Substitutions in a minibinder against a DUF4275 family protein

The target is a DUF4275 family protein from Gammaproteobacteria.

Target sequence: MQNDYEIGPGTILKVFSVEETAEIEKSWMNIFCKNKQGFNTKAYKWQIFSGGGYPSVDGDAAREEYKMQSAEKFVMLPNDGGNAVLTDCLPQACCLSDYYVFPLNMAWVMAFTHEEGWLGPYFAKHKNYNALNKDNLMQVKKAQQKAEAKKKGWI

Starting binder sequence: HTEEEYEAEDEQIVRNYEEHLPQYLTILRLALRALREEQMSEGARRENERRIDAELARRAAELQQVIDEYLEARREARRAQ

This is the structural model for those sequences.
Amino acid sequence: MQNDYEIGPGTILKVFSVEETAEIEKSWMNIFCKNKQGFNTKAYKWQIFSGGGYPSVDGDAAREEYKMQSAEKFVMLPNDGGNAVLTDCLPQACCLSDYYVFPLNMAWVMAFTHEEGWLGPYFAKHKNYNALNKDNLMQVKKAQQKAEAKKKGWI
Amino acid sequence: HTEEEYEAEDEQIVRNYEEHLPQYLTILRLALRALREEQMSEGARRENERRIDAELARRAAELQQVIDEYLEARREARRAQ
Repeated sequence: MQNDYEIGPGTILKVFSVEETAEIEKSWMNIFCKNKQGFNTKAYKWQIFSGGGYPSVDGDAAREEYKMQSAEKFVMLPNDGGNAVLTDCLPQACCLSDYYVFPLNMAWVMAFTHEEGWLGPYFAKHKNYNALNKDNLMQVKKAQQKAEAKKKGWI
Repeated sequence: HTEEEYEAEDEQIVRNYEEHLPQYLTILRLALRALREEQMSEGARRENERRIDAELARRAAELQQVIDEYLEARREARRAQ
């Protein structure tokens, strides 16, 4: 699968359609952008975080939180109308200026900005992060067990 | 925290879960579809949708159990005070 975003490490499992990307964007905004009045989230979704509409940490604190995260799969959602992608490793590189990374259950989001060094990046947790992150870790363990069983020919 | 404050927090955790679940299942469905090839017969597509629905139900039940255990741990912490 072609990696036009230069996203890595890991493998792009899917480039979502325009319609699928719109569904993902809507679901993400329903979680993190409920209080968007007064913020220009149409131009940059991360303004919900920079404007204080949803709690987040920024800069190096955000990077420290991000690198500790573990999940089975991740969505990368571009800010500027590109198609979202499904990937299997936490992204460490991407050529886009503004984009969002989150696990399938949206326990958290990392918002990468073109304004790093001044505004962002932003790391935000869902209100039920503790339970959702536990679910993410459980799904990682299940996937590892399934992969090992398949490797040994048990399934 | 008073008992009323703890109960209000638990209710908010449940409301957050209820609001979150449809959004999560939307994304999960799209991800599960992405793991199959696009060129499928209609019969194979319908069977795959049934498998996806079953997996969504399993994942929802697992998350419900995690939420229930988290709420129980909160109750036990209050009883130990």

Every structure and every effect on binding described here comes from computation rather than experiment.

1. H20N/Q23S/E38D alters the starting binder's His20, which lies against target Ile31, His126 and Leu132 and hydrogen-bonds to the Asn105 backbone, and its Gln23, which bonds to target Ser27 and Asn30. Binder Glu38 has no steady partner. With these substitutions applied, binding is predicted to be reduced. Asn20 bonds to target His126 but loses Asn105 and Leu132, and Ser23 loses both hydrogen bonds, suggesting that these short polar groups cover the surface poorly. The start remains the working design.

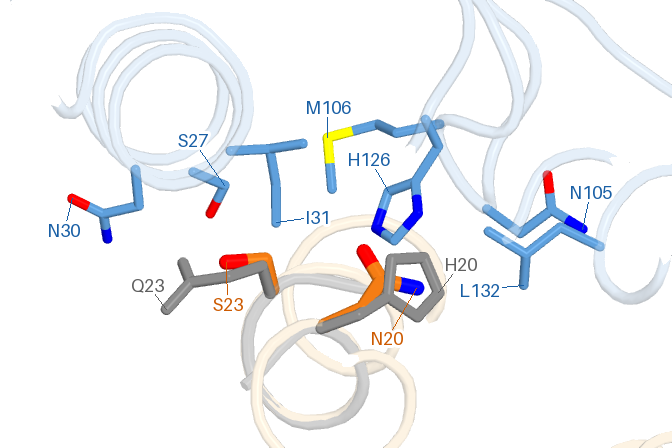
H20N/Q23S beside target Ser27, Asn30, Ile31 and His126, with old side chains gray, new ones orange and target residues blue. Only one of the repeated predictions is pictured each time, with dashes for its possible hydrogen bonds; the discussion ignores those that don't recur across predictions.

2. L63A/Y70D replaces two residues of the binder's second helix: Leu63, against target Leu132 and Asp135, and Tyr70, against target Asn130. The variant shows reduced predicted binding and is dropped. Both new side chains only graze the target, and lost hydrophobic cover over its Leu132 is a plausible cause.

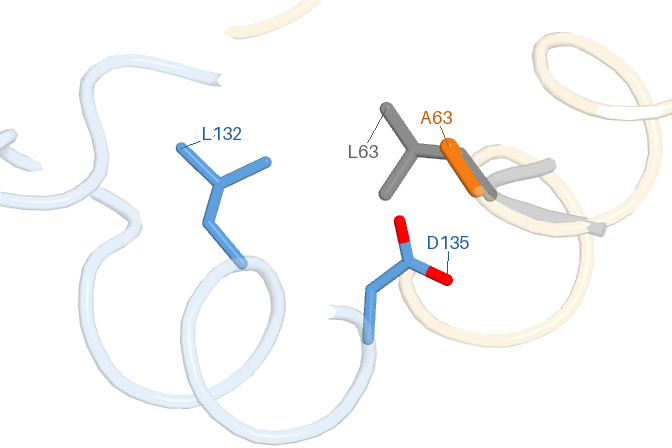
L63A beside target Leu132 and Asp135.

3. E19D/I27E/E62W changes binder Glu19 and Glu62, salt-bridged to target Lys34 and Lys142 respectively, and binder Ile27, which meets target Ser27, Leu104 and Met106. The combination is a large predicted loss for binding and is discarded. No reliable complex emerges, so the cause is uncertain, although a carboxylate should be costly to bury against leucine and methionine.

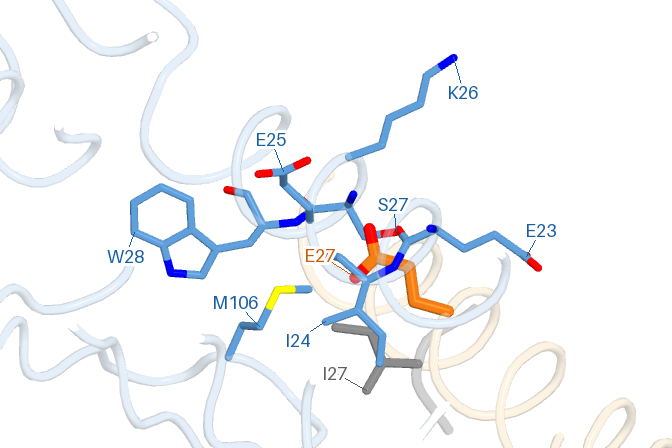
I27E overlaid on the earlier pose, near target Ile24, Ser27 and Met106.

4. I13A/L35K alters binder Ile13, whose backbone bonds to target Asn128, and the loop residue Leu35, which rests against target Lys73. With the pair applied, predicted binding is enhanced, and this becomes the working design. Ala13 keeps the bond, Lys35 meets target Met1, and the backbones of binder Leu30 and Arg33 now bond to target Lys14. A polar residue at 35 may let the loop settle more favorably.

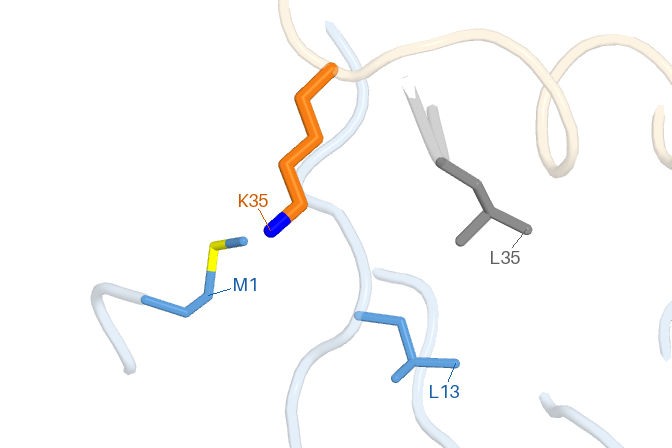
L35K near target Met1 and Leu13, with the old binder overlaid on the new pose.

5. Q23N/L30K shortens binder Gln23, the partner of target Ser27 and Asn30, and replaces Leu30, which nestles among target Phe16, Glu20, Glu23 and Ile24. The variant shows greatly reduced predicted binding and is set aside. It cannot be placed with confidence. Despite the nearby glutamates, the site around target Phe16 and Ile24 probably needs a nonpolar partner.

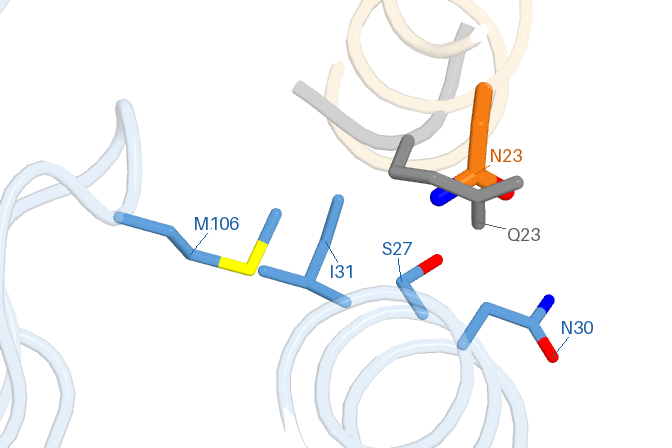
Q23N overlaid on the earlier pose, near target Ser27, Asn30 and Ile31.

6. I27Y/V66H puts rings in place of binder Ile27, against target Ile24, Ser27, Leu104 and Met106, and binder Val66, against target Ala131, Lys134 and Met138. The pair is a large computed loss for binding and is not kept. With no dependable model of the complex, a poor fit of the larger, more polar side chains is only a conjecture.

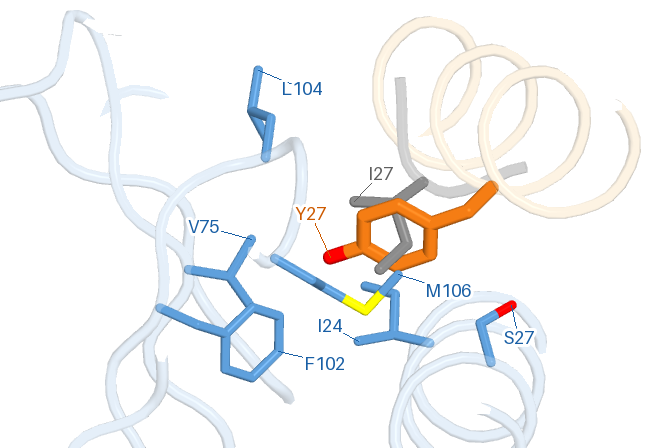
I27Y overlaid on the earlier pose, near target Ile24, Leu104 and Met106.

7. A13I/N16D/H20V changes three residues of the binder's first helix. Ala13 bonds to target Asn128, Asn16 touches target Lys127, and His20 meets target Ile31, Asn105, His126 and Leu132. With these applied, binding is predicted to be enhanced, giving a new working design. Positions 13 and 16 keep their contacts, while Val20 gives up target Asn105 but retains the other three neighbors. A compact nonpolar group may suit that patch well enough to outweigh a lost hydrogen bond, and Asp16 may benefit from the charge of target Lys127.

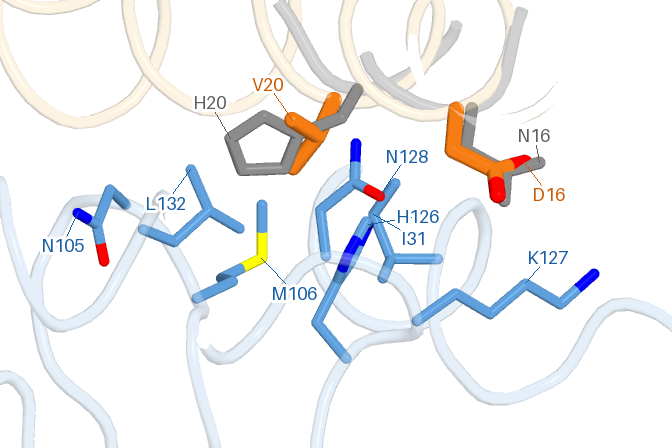
H20V/N16D beside target Ile31, His126, Lys127 and Leu132.

8. L30G/E62A/I67T trims binder Leu30, seated by target Phe16 and Ile24; Glu62, which engages target Met138, Gln139 and Lys142; and Ile67, which grazes target Ala131. The variant shows sharply reduced predicted binding and is dropped. Gly30 retains only its backbone bond to target Lys14, and Ala62 loses both hydrogen bond and salt bridge. Stripping contacts from both helices probably explains the size of the loss.

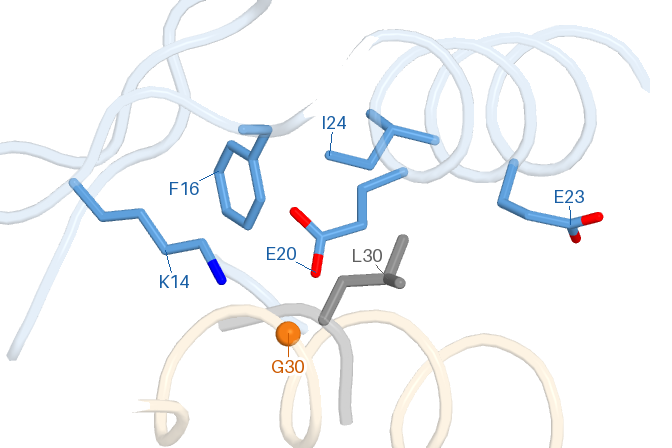
L30G beside target Lys14, Phe16 and Ile24.

9. K35L/E76A replaces binder Lys35, next to target Met1, and Glu76, which has no steady contact. The pair is a large predicted loss for binding, so the working design stands. Leu35 turns to target Leu13, and the backbone bond from binder Leu30 to target Lys14 disappears. This partly reverses design 4 and suggests that leucine draws the loop into a poorer arrangement.

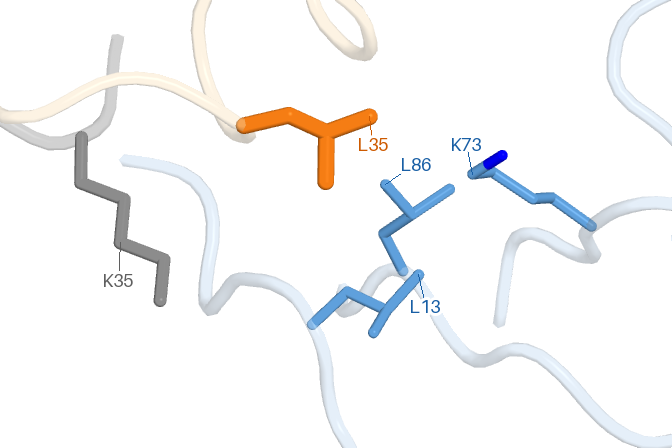
K35L near target Leu13, Lys73 and Leu86, with the old binder overlaid on the new pose.

10. I13N/Y24S/L30I alters binder Ile13, bonded to target Asn128; Tyr24, lying on target Leu104 and Asn105; and Leu30, beside target Phe16 and Ile24. With these applied, computed binding is much reduced, and none is retained. Ile30 keeps leucine's partners, but Asn13 loses steady contact and Ser24 no longer reaches target Leu104. Those losses are the likelier causes, although isoleucine's different branching could also matter.

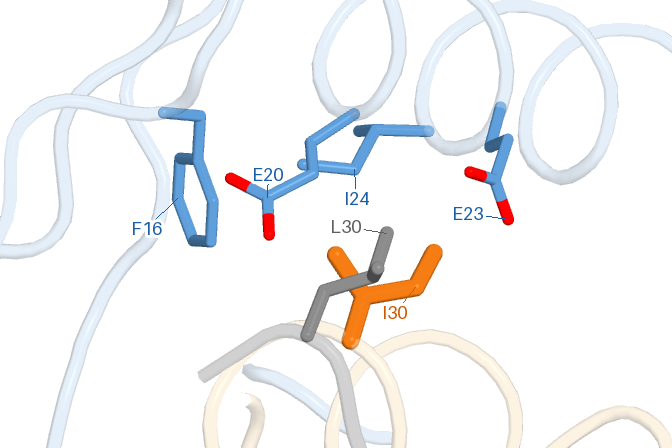
L30I among target Phe16, Glu20, Glu23 and Ile24.

11. L30K/R59N/V66Y changes binder Leu30, at the target's Phe16 site; Arg59, which pairs with target Glu72 and bonds to Gln139; and Val66, against target Ala131, Lys134, Asp135 and Met138. The variant shows far weaker predicted binding and is discarded. As in design 5, which shares Lys30, no trustworthy placement is found. Charge at 30 is again suspect, perhaps compounded by removal of the arginine's salt bridge.

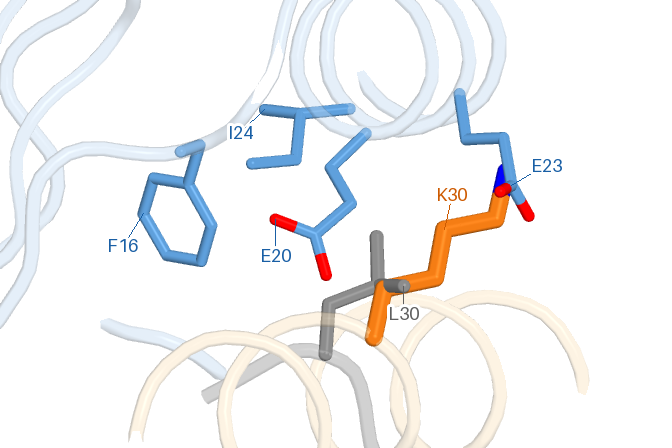
L30K overlaid on the earlier pose, among target Phe16, Glu20, Glu23 and Ile24.

12. Q23H/Y70D replaces binder Gln23, now touching target Ser27 and Ile31, and Tyr70, against target Asn130. The pair is predicted to be roughly binding-neutral and is not adopted. His23 keeps the hydrogen bond to target Ser27 and also reaches Asn30 and Met106, whereas binder Asp70 has no lasting contact. A gain at one site may offset a loss at the other.

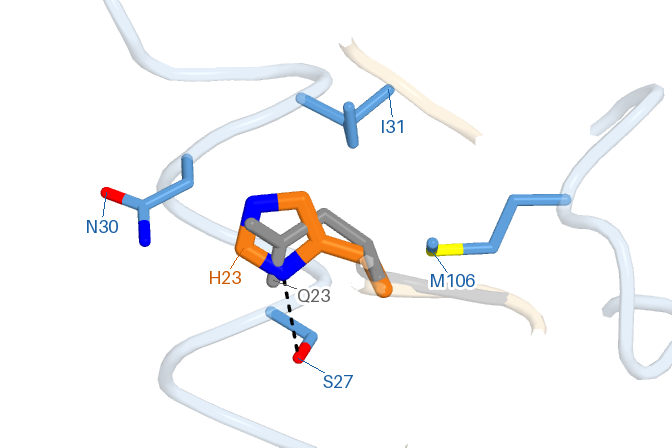
Q23H beside target Ser27, Asn30, Ile31 and Met106.

13. E19W/V66Y/I67V alters binder Glu19, salt-bridged to target Lys34, and binder Val66 and Ile67, both by the target helix bearing Ala131. With these applied, predicted binding is about maintained, and the working design stays. Trp19 trades the salt bridge for a bond to the target's Asn30 backbone, Tyr66 keeps valine's partners, and Val67 settles against target Ala131. Positions 19 and 66 appear to accept large rings without clear benefit.

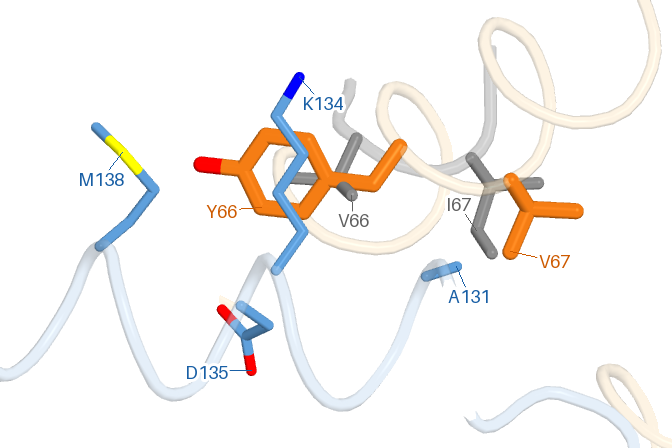
V66Y/I67V beside target Ala131, Lys134, Asp135 and Met138.

14. V20H/K35L/I67M changes binder Val20, against target Ile31, His126 and Leu132; Lys35, by target Met1; and Ile67, just within reach of target Ala131. The variant shows greatly reduced predicted binding and is dropped. His20 regains its bond to target Asn105, Met67 makes only glancing contact, and Leu35 has no steady partner. Binder Leu30 again loses its bond to target Lys14, so the loop leucine probably contributes, as in design 9.

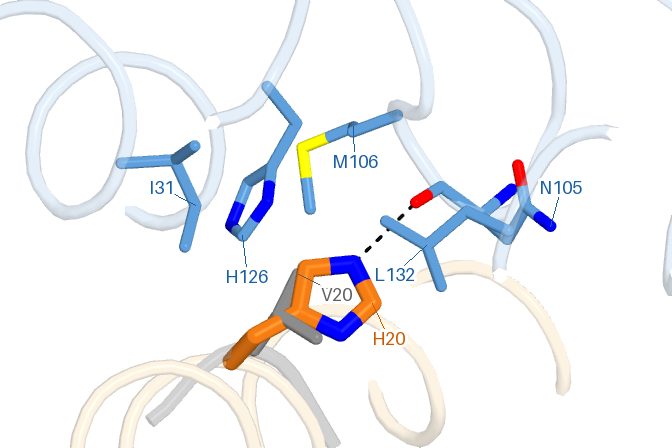
V20H beside target Ile31, Asn105, His126 and Leu132.

15. I13L/Q23H/I67F replaces binder Ile13, held to target Asn128 through its backbone; Gln23, on target Ser27 and Ile31; and Ile67, near target Ala131. The combination is a predicted gain for binding and becomes the working design. Leu13 and Phe67 both close against target Asn128, and His23 repeats its broader contacts from design 12. The added surface probably helps, though no single substitution can be credited.

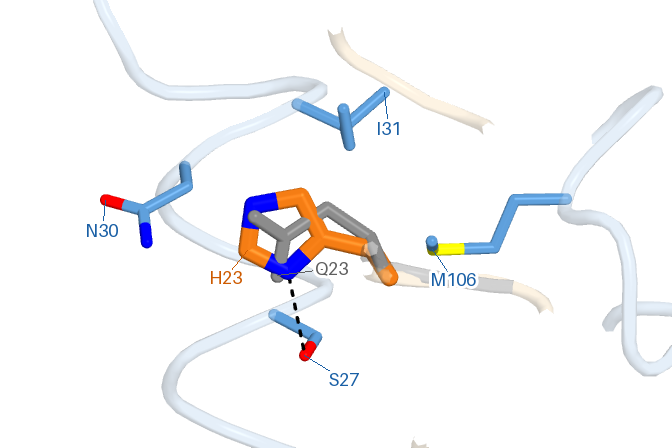
Q23H with target Ser27, Asn30, Ile31 and Met106.

16. L13A/A31F/L63P alters binder Leu13, on target Asn128; Ala31, against target Leu86; and Leu63, on target Leu132 and Asp135. With these applied, binding is predicted to fall steeply, and the design is discarded. No reliable pose is available to explain it. Proline probably disrupts the second helix, and phenylalanine may not fit where a methyl group already reaches the target.

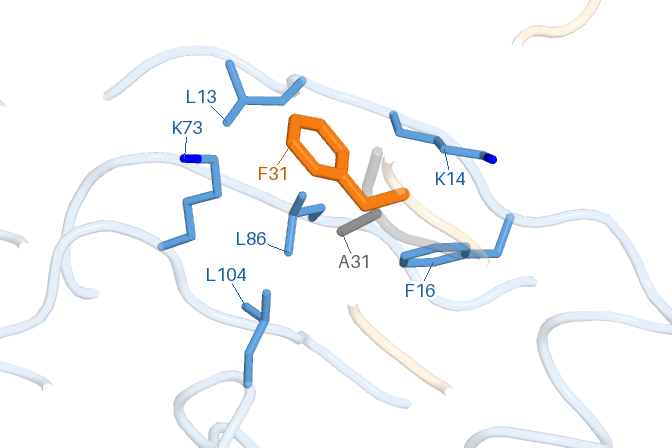
A31F overlaid on the earlier pose, near target Phe16, Leu86 and Leu104.

17. I27Y/L63F enlarges binder Ile27, against target Leu104 and Met106, and Leu63, against target Leu132 and Asp135. The variant shows reduced predicted binding and is not kept. Tyr27 bonds to the backbones of target Ile24 and Trp28 and reaches Phe102, while binder Phe63 adds target Ala131. These richer contacts do not explain the loss; crowding or the cost of burying a hydroxyl might.

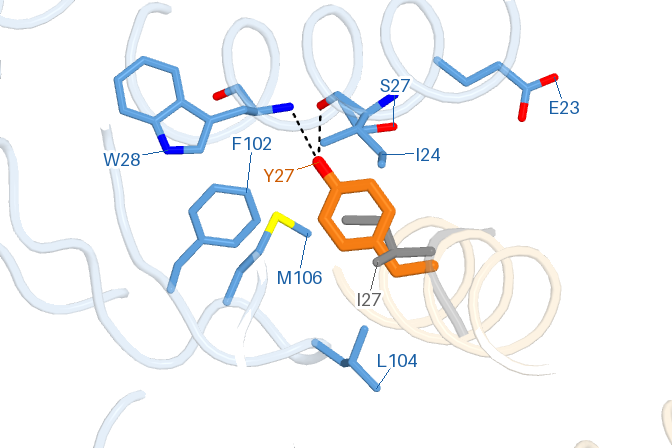
I27Y beside target Ile24, Trp28, Phe102, Leu104 and Met106.

18. H23N/K35D/D53E changes binder His23, spread over target Ser27, Asn30, Ile31 and Met106; Lys35, by target Met1; and Asp53, which lacks a steady partner. The set is about binding-neutral in the prediction, leaving the working design in place. Asn23 bonds to target Ser27 and Asn30, perhaps compensating for its smaller surface. Asp35 only brushes the target, suggesting that positive charge is not essential there.

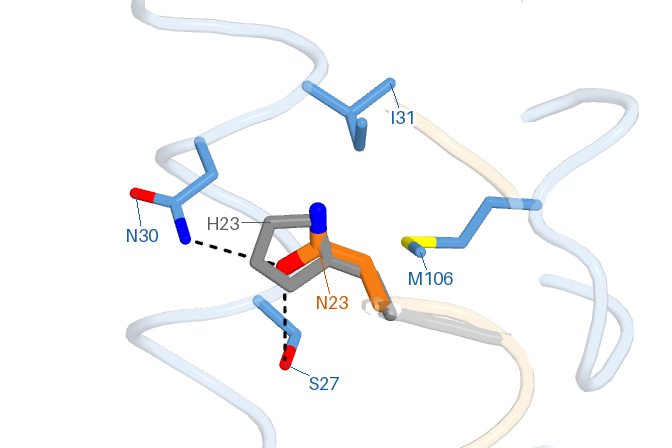
H23N beside target Ser27, Asn30, Ile31 and Met106.

The best overall is design 15, which carries I13L/N16D/H20V/Q23H/L35K/I67F relative to the start. It is predicted to bind far better than the start, with a confidently modelled interface.

Final binder sequence: HTEEEYEAEDEQLVRDYEEVLPHYLTILRLALRAKREEQMSEGARRENERRIDAELARRAAELQQVFDEYLEARREARRAQ

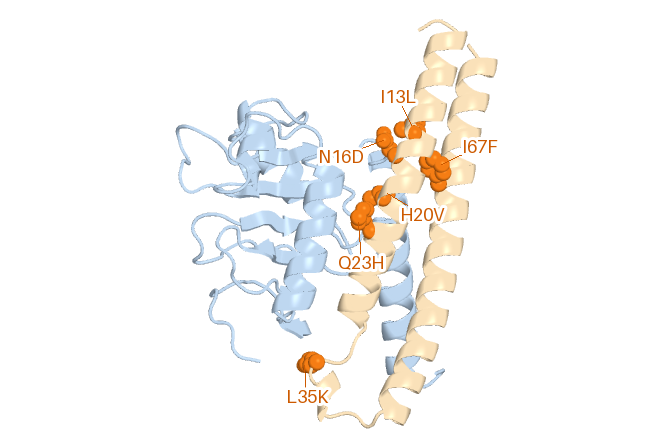
The final complex, with the target pale blue, the binder pale orange and side chains that differ from the start as orange spheres.

The predictions favor a nonpolar stripe along the binder's first helix: Val20 on target Ile31 and Leu132, Tyr24 and Ile27 on target Leu104, Leu30 by target Phe16 and Ile24, and a small Ala31 against target Leu86. Binder position 23 suits histidine, glutamine or asparagine, each able to hydrogen-bond to target Ser27. At loop position 35, either lysine or aspartate appears acceptable.

On the second helix, the favored designs keep Leu63 on target Leu132, with Arg59 and Glu62 paired to target Glu72 and Lys142. Binder Leu13 and Phe67 add contact around target Asn128. The predictions disfavor charge at binder positions 27 and 30, tyrosine at 27, leucine at 35, and designs that shrink 24, 30 or 63, enlarge 31 or put proline in the second helix. Because every design combines substitutions, each of these preferences remains an inference.